The target is an ester cyclase from Actinomycetes.

Target sequence: MTANKAVVKRFHEAANSGDMAELAKTIDEVVHPDAVIRTPLPIDTTGPEALKQIWAALFAIYPDIHLTVEDVIAEGDKVVTRTTVRGTHRGEFMGVAPTGKPVTYNEMFMFRFTDGRIVETWGVVDVYAQMKQIGVLPA

Starting antibody Fv: VH: EVQLVQSGAEVKKPGSSVKVSCKASGGTFRKYSFNWVRQAPGQGLEWMGGIFLIFDIANYAQKFQGRVTITADESTSTAYMELSSLRSEDTAVYFCARGDWLSPFAFDIWGQGTMVTVSS VL: QSVLTQPPSASGTPGLRVTISCSGSSSNSENLLVNWYQHLPGTAPKLLIHSNNKRPSGVPDRFSGSKSGTSASLAISGLQSEDEADYYCAAWDSSLASLVFGGGTKLTVL

Predicted starting complex, target first:
């Protein structure tokens, strides 16, 4: 396992702990302060703070969120994950009241590293599947 | 200042189509949902559908499914609504309305409305 | 399809308080997030309340919203003649993936 793969594994383990304080500590340790967090979401912060805001929102919407890392591929300074996300819709999301429904959707993320710290993230999230399951879009 | 400016009134024959434009000024166009709400004479407000630009997703009320198409052109900051197979019951004022990405169905900015009259 | 039921009319006295109700009929109406709009004929609607009880910037604090179970209310205190308008509740119905408006309440200030 490359050192960069181990950092990505550590991040996913912290996320799966369900403990925002543990995840925030891990983010501060492994994410460069100036990291570019590429997201379609209009987040006005960068680096560790941007990622913490995204995850705090995810824990509020899906308190039982769980990430199953299906594949991990590393080449050079990049690590790519293919992940299945599961949770239960228990918080307000995009103006939709919690439905109590289970949600499952796929993600792929690329993590770029410098000196063992994440300096950039890029990803694709199956938002369409997510939206259908919580009733933003028709089933 | 943020504004939504709609195209002008239209008179249409039954069976034809109408396409109403909604130009946004101010703010970042892609951060918002753009929704279409109509009001027929003597009637209440009725949601027709909307487009969610962050995710390039459009959704339509079941009543209008198959007759309405909602699109957007980011380069001109303009949303469009096209309603086909017009009937006299489609005579209404058509509003475009904006919601932000956190509350896409709470419409904080509205266009001035476009009167569409369908008559023989 | 969910129905949001409003009284077709309401009236109030200047300086006093009026409430306008909005009742849901669907099985998940208890969890809805209700928005309120003021509509003066000949103008565009204006958002007064979102997410049951939150007031956007620029809306006077004499407008308030509340929700208990399947019923939501818009309250207007210190009623003024310019408050005479149509009032609509609205909520996203996740079972239909659609925005639903109530039938509207015409408020008369006497």
């Amino acid at each position: 396992m490359t050192a960069n793969k181990a950092v990505v594994k550590r991040f996913h383990e912290a996320a799966n702990s369900g403990d925002m304080a543990e995840l925030a500590k891990t983010i501060d340790e492994v994410v460069h302060p100036d990291a570019v967090i590429r997201t379609p979401l209009p987040i006005d912060t960068t680096g560790p703070e941007a990622l913490k805001q995204i995850w705090a929102a995810l824990f509020a919407i899906y308190p039982d969120i769980h990430l199953t890392v299906e594949d991990v591929i590393a080449e050079g300074d990049k690590v790519v994950t293919r992940t299945t996300v599961r949770g239960t819709h228990r918080g307000e999301f995009m103006g939709v009241a919690p439905t109590g429904k289970p949600v499952t959707y796929n993600e792929m993320f690329m993590f770029r590293f410098t000196d063992g710290r994440i300096v950039e993230t890029w990803g694709v999230v199956d938002v369409y599947a997510q939206m259908k399951q919580i009733g933003v879009l028709p089933a | 200042e943020v504004q939504l400016v709609q195209s002008g009134a239209e008179v249409k024959k039954p069976g034809s189509s109408v396409k109403v434009s909604c130009k946004a000024s101010g703010g970042t166009f892609r951060k918002y949902s753009f929704n279409w709400v109509r009001q027929a004479p003597g009637q209440g407000l009725e949601w027709m559908g909307g487009i969610f630009l962050i995710f390039d997703i459009a959704n339509y009320a079941q009543k209008f499914q198959g007759r309405v198409t909602i699109t957007a052109d980011e380069s001109t900051s303009t949303a469009y609504m096209e309603l086909s197979s017009l009937r006299s019951e489609d005579t209404a004022v058509y509003f475009c309305a904006r919601g932000d990405w956190l509350s896409p169905f709470a419409f904080d900015i509205w266009g001035q409305g476009t009167m569409v009259t369908v008559s023989s | 399809q969910s129905v949001l039921t409003q009284p077709p009319s309401a009236s109030g006295t200047p300086g006093l308080r009026v409430t306008i109700s909005c009742s849901g009929s669907s099985s998940n109406s208890e969890n809805l997030l209700v928005n309120w709009y003021q509509h003066l004929p000949g103008t565009a609607p204006k958002l007064l309340i979102h997410s049951n009880n939150k007031r956007p910037s620029g809306v006077p604090d004499r407008f308030s919203g509340s929700k208990s179970g399947t019923s939501a209310s818009l309250a207007i205190s210190g009623l003024q003649s310019e408050d005479e308008a149509d009032y609509y509740c609205a909520a996203w119905d996740s079972s239909l993936a659609s925005l639903v408006f109530g039938g509207g309440t015409k408020l008369t200030v006497l």

All structures and binding effects described here are computed predictions, and none has been measured.

## Mutant 1: L:Leu33

Substituting L:Leu33 to His gives a mutant that scores below the starting design, which remains the reference. (H: and L: mark the antibody's heavy and light chains, each numbered sequentially; unprefixed residues are the target's.) Both side chains rest against Glu92 and Ala97 from CDR-L1, so the contacts do not explain the decline. The more polar imidazole may simply suit this loop surface less well.

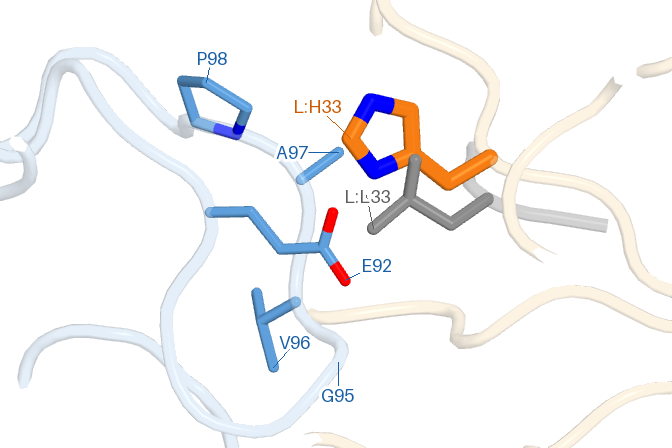
L:Leu33 to His near Glu92 and Ala97, with the old side chain in gray, the new one in orange and target residues in blue. The close-ups each come from a single predicted structure, whose polar contacts are dashed; some don't hold up in repeat predictions, and the text doesn't count them.

## Mutant 2: L:Ser94

With L:Ser94 to Val, the design scores above the reference and replaces it. This CDR-L3 position lies against Gly135 before and after. Glycine leaves its backbone exposed, and a branched nonpolar group plausibly covers it better than a hydroxyl does. Elsewhere, H:Phe52 gains contact with Val136, while H:Phe55 loses Met131.

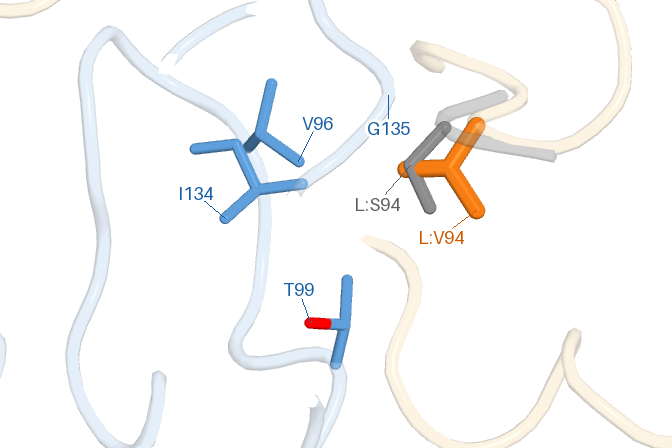
L:Ser94 to Val beside Ile134 and Gly135.

## Mutant 3: H:Leu102, L:Leu33 and L:Ser95

Together, H:Leu102 to Gln, L:Leu33 to Ala and L:Ser95 to Asn score about level with the reference, and none is retained. H:Gln102 preserves the backbone hydrogen bond from CDR-H3 to Gly95, and L:95 has no stable contact in either form. L:Ala33 reaches only Ala97, whereas the leucine also meets Glu92 and Gly95, but L:Ser51 gains a hydrogen bond to Glu92. Gains and losses may be cancelling.

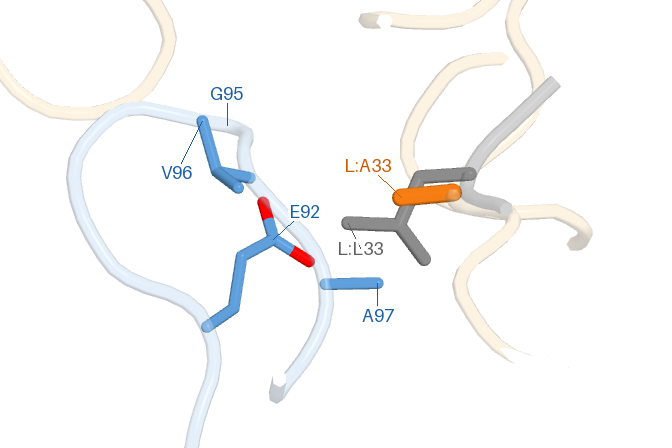
L:Leu33 to Ala, shown with Glu92, Gly95 and Ala97.

## Mutant 4: L:Trp92 and L:Ala97

The pairing of L:Trp92 to Ile with L:Ala97 to Val scores far below the reference and is discarded. No reliable binding mode is predicted. In the reference, L:Trp92 covers Val96 and Val136 and hydrogen-bonds to the Gly135 backbone, while L:Ala97 fits against Leu137 and Pro138. Isoleucine has neither the indole's breadth nor its donor, and valine may crowd its neighbours; either CDR-L3 change could be responsible.

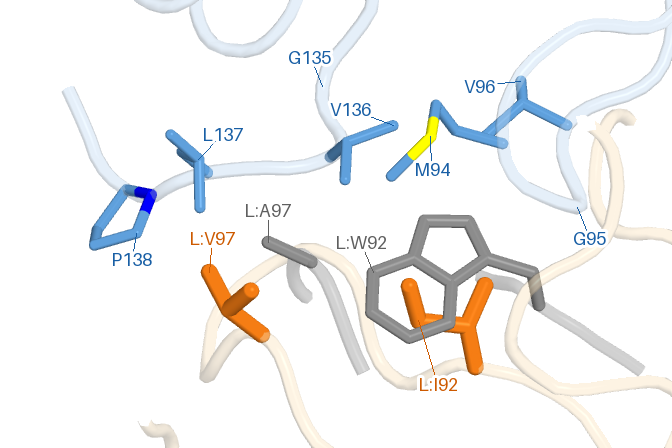
L:Trp92 to Ile and L:Ala97 to Val near Val96 and the stretch from Gly135 to Pro138.

## Mutant 5: L:Asn31 and L:Leu33

Combining L:Asn31 to Arg and L:Leu33 to Asp puts the score far below the reference, which stands. The complex cannot be modelled with confidence. L:Asn31 only grazes Ala97 and Pro98, but L:Leu33 sits against Glu92, Gly95 and Ala97. An aspartate there would trade nonpolar packing for likely repulsion from Glu92, although the bulky arginine may contribute too.

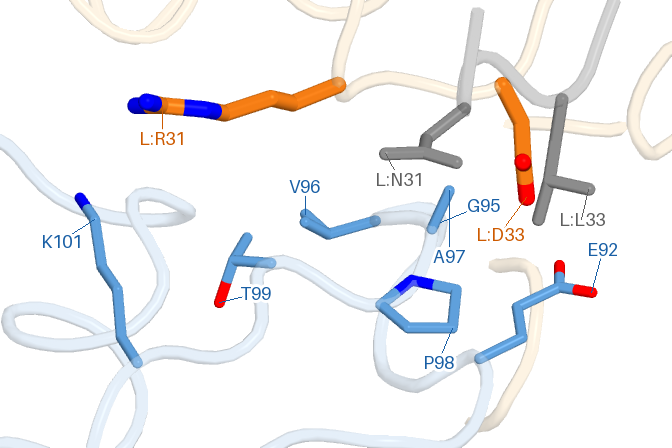
L:Asn31 to Arg and L:Leu33 to Asp beside Glu92, Ala97 and Pro98.

## Mutant 6: H:Lys31

H:Lys31 to Arg leaves the score essentially unchanged, so the reference keeps its lysine. Both residues lean on Pro42 from CDR-H1. Each offers a long aliphatic stem and a positive tip, and the proline ring appears to accept either.

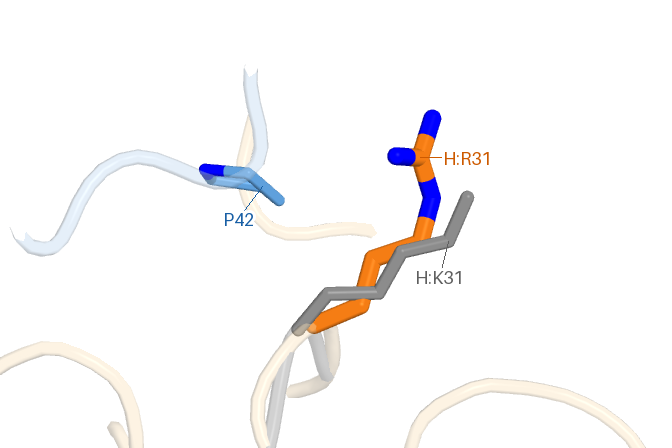
H:Lys31 to Arg next to Pro42.

## Mutant 7: H:Leu102

On its own, H:Leu102 to Gln scores above the reference and is carried forward. The hydrogen bond to Gly95 joins two backbones and is present with either residue, so no new contact accounts for the gain. A polar side chain may be more comfortable here if it faces solvent. The result also suggests that the light-chain substitutions in mutant 3 together masked a benefit.

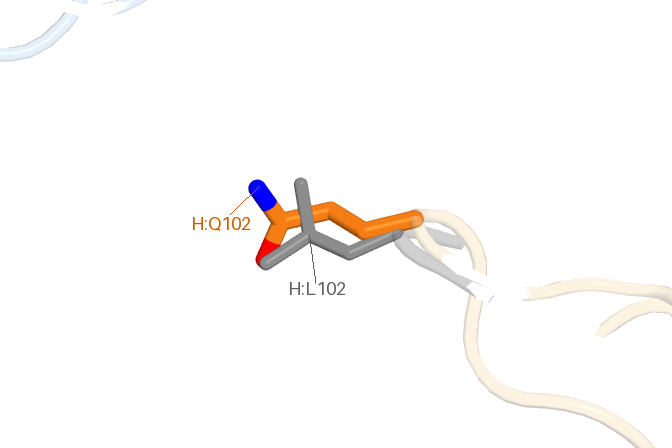
H:Leu102 to Gln, with no target residue near enough to be drawn.

## Mutant 8: H:Phe52 and H:Pro104

When H:Phe52 to Pro accompanies H:Pro104 to Gly, the mutant scores far below the reference and is dropped. The antibody is predicted to dock differently. H:Phe52 in CDR-H2 normally spans Met94, Met131 and Val136, and H:Pro104 in CDR-H3 also touches Met94. Now H:Pro52 meets Lys9, and H:Gly104 has no lasting partner. Removing both rings from this hydrophobic patch, while altering the flexibility of two loops, probably undermines the original arrangement.

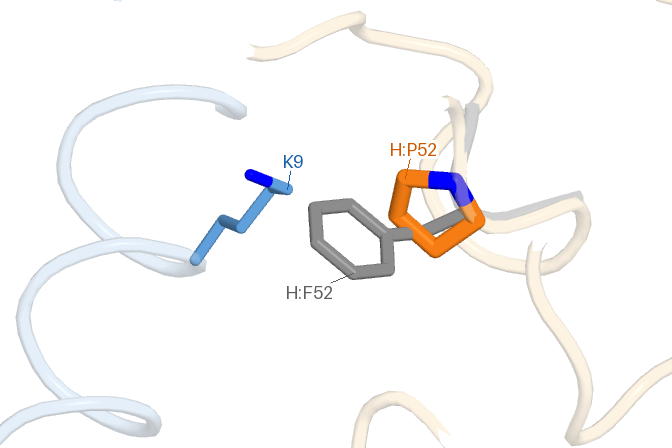
H:Phe52 to Pro near Lys9, with the old binder superposed on the new pose.

## Mutant 9: H:Ile57, H:Asn59 and L:Leu33

A mutant carrying H:Ile57 to Tyr, H:Asn59 to Tyr and L:Leu33 to Asp scores far below the reference and is set aside. It yields no dependable model of the complex. In the reference, H:Ile57 nestles among Tyr128, Met131 and Leu137, and H:Asn59 touches Leu137 and hydrogen-bonds to the Val136 backbone. Two tyrosines may overfill this part of CDR-H2. However, L:Asp33 would again lie near Glu92, as in mutant 5, so the tyrosines cannot be judged separately.

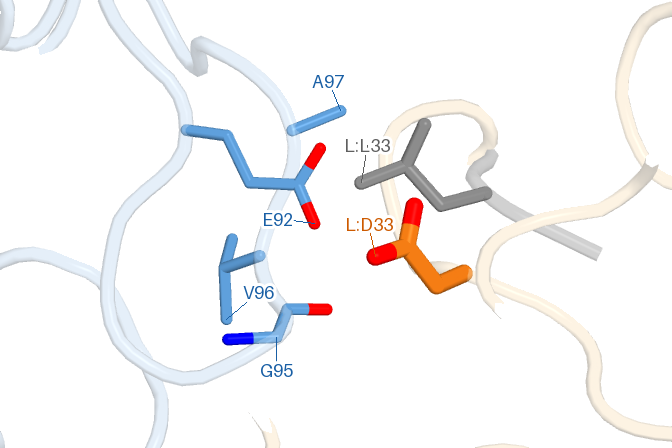
L:Leu33 to Asp, shown with Glu92 and Ala97.

## Mutant 10: H:Lys31, H:Phe52 and L:Leu33

The combination of H:Lys31 to Arg, H:Phe52 to Tyr and L:Leu33 to Tyr scores above the reference, and all three are adopted. H:Arg31 still rests on Pro42 and now hydrogen-bonds to its backbone. H:Tyr52 retains the contacts with Met94, Met131 and Val136, while L:Tyr33 adds Val96 to Glu92 and Ala97. Wider coverage by this ring is a plausible source of the gain. Arginine alone made no difference in mutant 6, but its bond is new here, and no single substitution can take the credit.

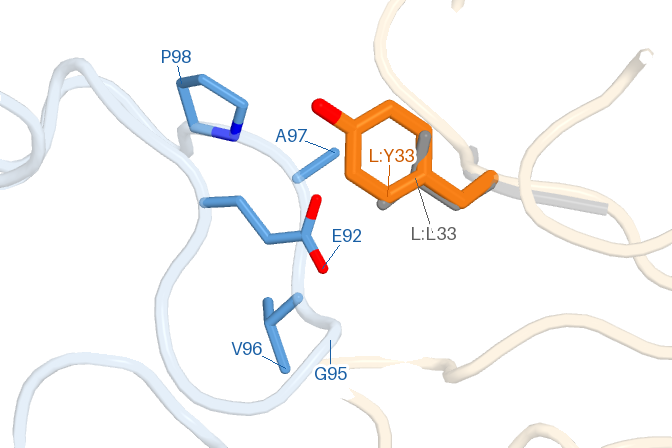
L:Leu33 to Tyr against Glu92, Val96 and Ala97.

## Mutant 11: L:Ala97

L:Ala97 to Glu scores far below the reference, and alanine stays. The glutamate still meets Leu137 and Pro138 and extends to Gly135, but H:Tyr52 loses both Met94 and Val136. A carboxylate among nonpolar residues and backbone carbonyls has little to compensate for lost hydration, and its length may disturb the neighbouring packing. An added contact is therefore no guarantee of stronger predicted binding.

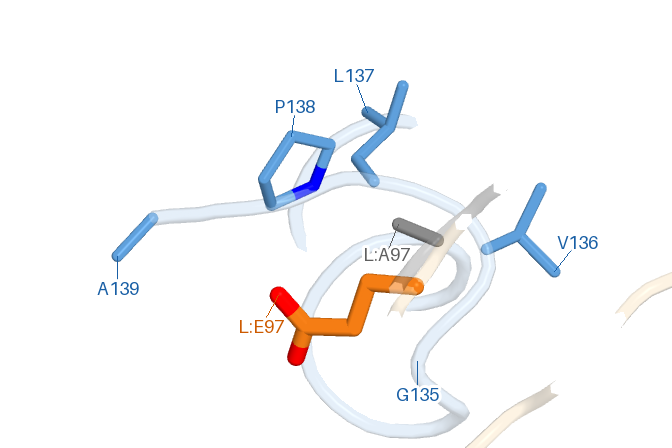
L:Ala97 to Glu beside Gly135, Leu137 and Pro138.

## Mutant 12: H:Ile54 and L:Asp93

With H:Ile54 to Val and L:Asp93 to Ser, the score is on a par with the reference, and neither is kept. Valine, one carbon shorter, maintains the CDR-H2 contacts with Pro40, Leu41 and Pro42. L:93 merely brushes Gly135 in either form. Both positions seem to tolerate these modest changes.

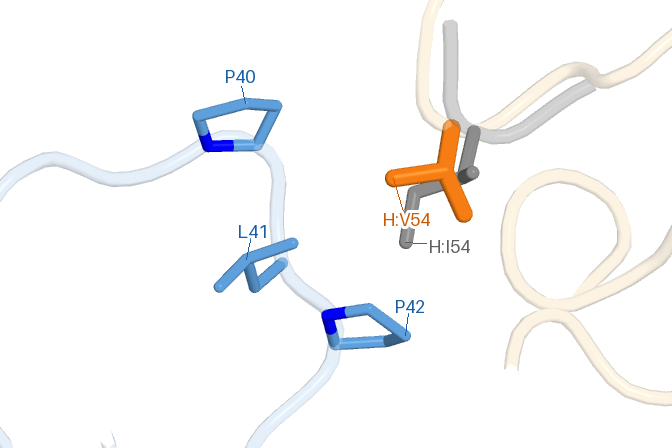
H:Ile54 to Val against Pro40, Leu41 and Pro42.

## Mutant 13: H:Phe55, H:Asn59 and H:Ser103

Introducing H:Phe55 to Leu, H:Asn59 to Phe and H:Ser103 to Asn gives a score below the reference, which is retained. H:Leu55 holds Val127 but gives up Leu41 and Met94. H:Phe59 touches Met131, Val136 and Leu137, yet cannot make asparagine's hydrogen bond to Val136, and H:103 remains peripheral. Although L:Tyr33 gains Pro98, H:Tyr52 loses Met131 and Val136, and H:Ile57 loses Leu137. The new ring at H:59 may be taking over surface that its neighbours already covered.

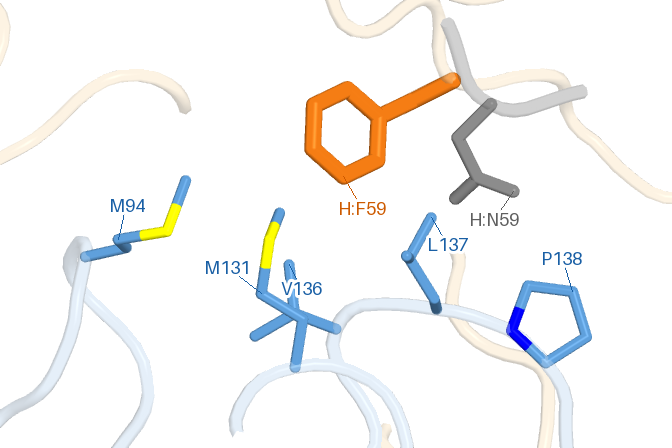
H:Asn59 to Phe among Met131, Val136 and Leu137.

## Mutant 14: H:Gln102 and L:Tyr33

H:Gln102 to Asn together with L:Tyr33 to Ala scores far below the reference and is not carried forward. The backbone hydrogen bond to Gly95 disappears, leaving H:Asn102 only skimming Met94 and Gly95. L:Ala33 likewise makes only faint contact where tyrosine lay on Glu92, Val96 and Ala97. H:Phe55 also loses Leu41, and H:Phe105 loses Val136. Alanine at L:33 was tolerated in mutant 3, where the Gly95 bond survived, so loosening both holds on this loop may be what matters.

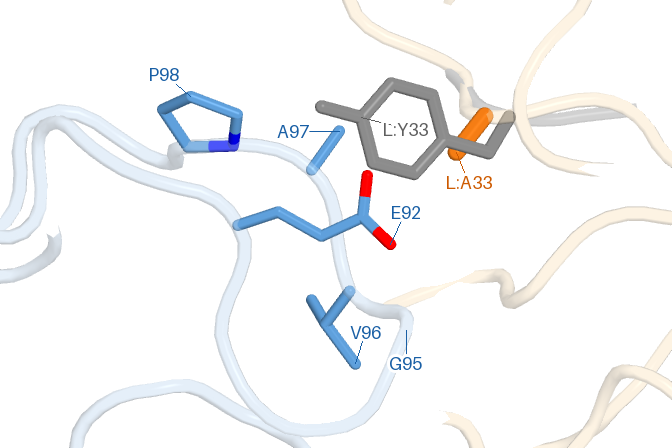
L:Tyr33 to Ala near Glu92, Val96 and Ala97.

## Mutant 15: H:Phe55, L:Asn31 and L:Tyr33

The substitutions H:Phe55 to His, L:Asn31 to Ser and L:Tyr33 to Glu jointly score far below the reference and are rejected. No trustworthy placement of the antibody emerges. Histidine would bring polarity to Leu41, Met94 and Val127, and glutamate would put a negative charge beside Glu92; L:Asn31 has little contact to lose. Every mutant with an acid at L:33 has fared this way, though always with other substitutions present.

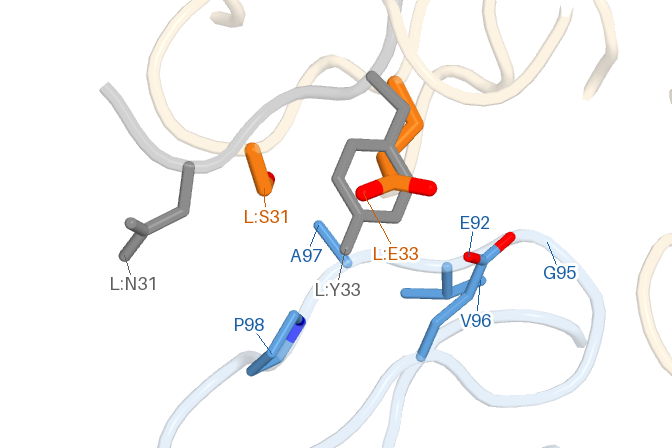
L:Asn31 to Ser and L:Tyr33 to Glu near Glu92, Ala97 and Pro98.

## Mutant 16: H:Phe55

Changing H:Phe55 to Met brings the score below the reference, so phenylalanine remains. Methionine keeps Met94 and Val127 but no longer reaches Leu41, which leucine also missed in mutant 13. Hydrophobicity alone thus seems insufficient: a broad, rigid ring probably bridges these separate parts of the target better.

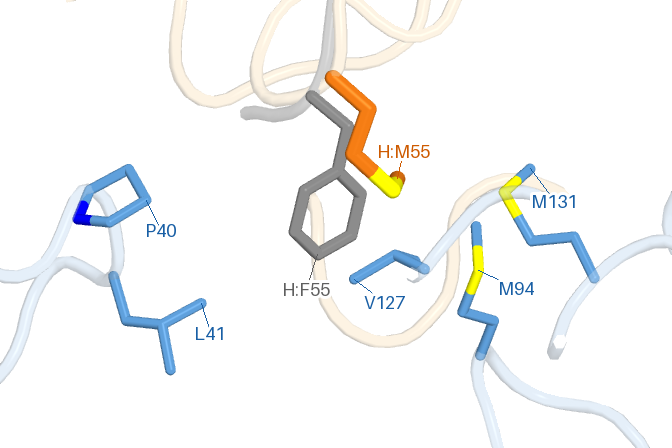
H:Phe55 to Met among Leu41, Met94 and Val127.

## Mutant 17: H:Ile54 and H:Phe105

Paired, H:Ile54 to Thr and H:Phe105 to His score above the reference and become the new one. H:Thr54 keeps Leu41 but releases Pro40 and Pro42. In CDR-H3, H:His105 only grazes Met94 and Val136, whereas phenylalanine packed against Val136. These thinner contacts do not explain the improvement. Polar residues may suit partly exposed positions, but neither substitution is tested alone.

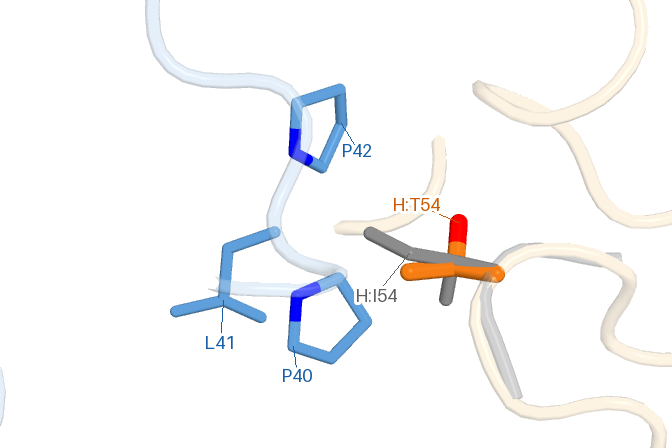
H:Ile54 to Thr beside Pro40, Leu41 and Pro42.

## The final design and the target's preferences

Mutant 17 is the best design overall, scoring far above the start with a confidently predicted interface. It carries H:Arg31, H:Tyr52, H:Thr54, H:Gln102, H:His105, L:Tyr33 and L:Val94.

Final sequence: VH: EVQLVQSGAEVKKPGSSVKVSCKASGGTFRRYSFNWVRQAPGQGLEWMGGIYLTFDIANYAQKFQGRVTITADESTSTAYMELSSLRSEDTAVYFCARGDWQSPHAFDIWGQGTMVTVSS VL: QSVLTQPPSASGTPGLRVTISCSGSSSNSENLYVNWYQHLPGTAPKLLIHSNNKRPSGVPDRFSGSKSGTSASLAISGLQSEDEADYYCAAWDVSLASLVFGGGTKLTVL

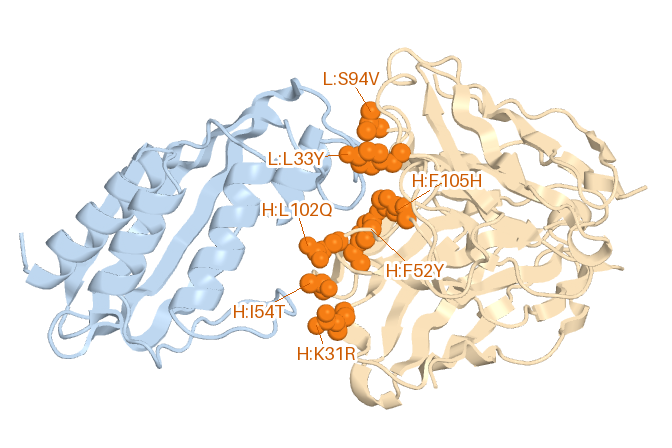
The whole final complex, with the target in pale blue, the binder in pale orange and side chains that differ from the start as orange spheres.

The predictions favor a binder that covers a largely hydrophobic surface formed by three target loops and the helical residues Val127, Tyr128 and Met131. Aromatic rings carry much of the interface: H:Phe55 between Leu41, Met94, Val127 and Met131; H:Tyr52 on Met94 and Val136; H:Trp101 on Leu41 and Pro42; L:Trp92 on Val96 and Val136; and L:Tyr33 along Glu92, Val96 and Ala97. Aliphatic residues fill in around them, with H:Ile57 against the helix, H:Pro104 on Met94, L:Val94 on Gly135 and the small L:Ala97 against Leu137 and Pro138.

The modelled hydrogen bonds all go to the target's backbone: H:Arg31 to Pro42, H:Asn59 to Val136, L:Trp92 to Gly135, and the main chain of H:Gln102 to Gly95. Glutamine is preferred to leucine at H:102, and polar residues are accommodated at H:54 and H:105.

The clearest substitutions to avoid, each tested alone, are glutamate at L:97, methionine at H:55 and histidine at L:33. With less certainty, since they occur only in combinations, the predictions also disfavor acids at L:33 near Glu92, large aromatics at H:57 and H:59, and loss of the aromatic rings at H:52 and L:92.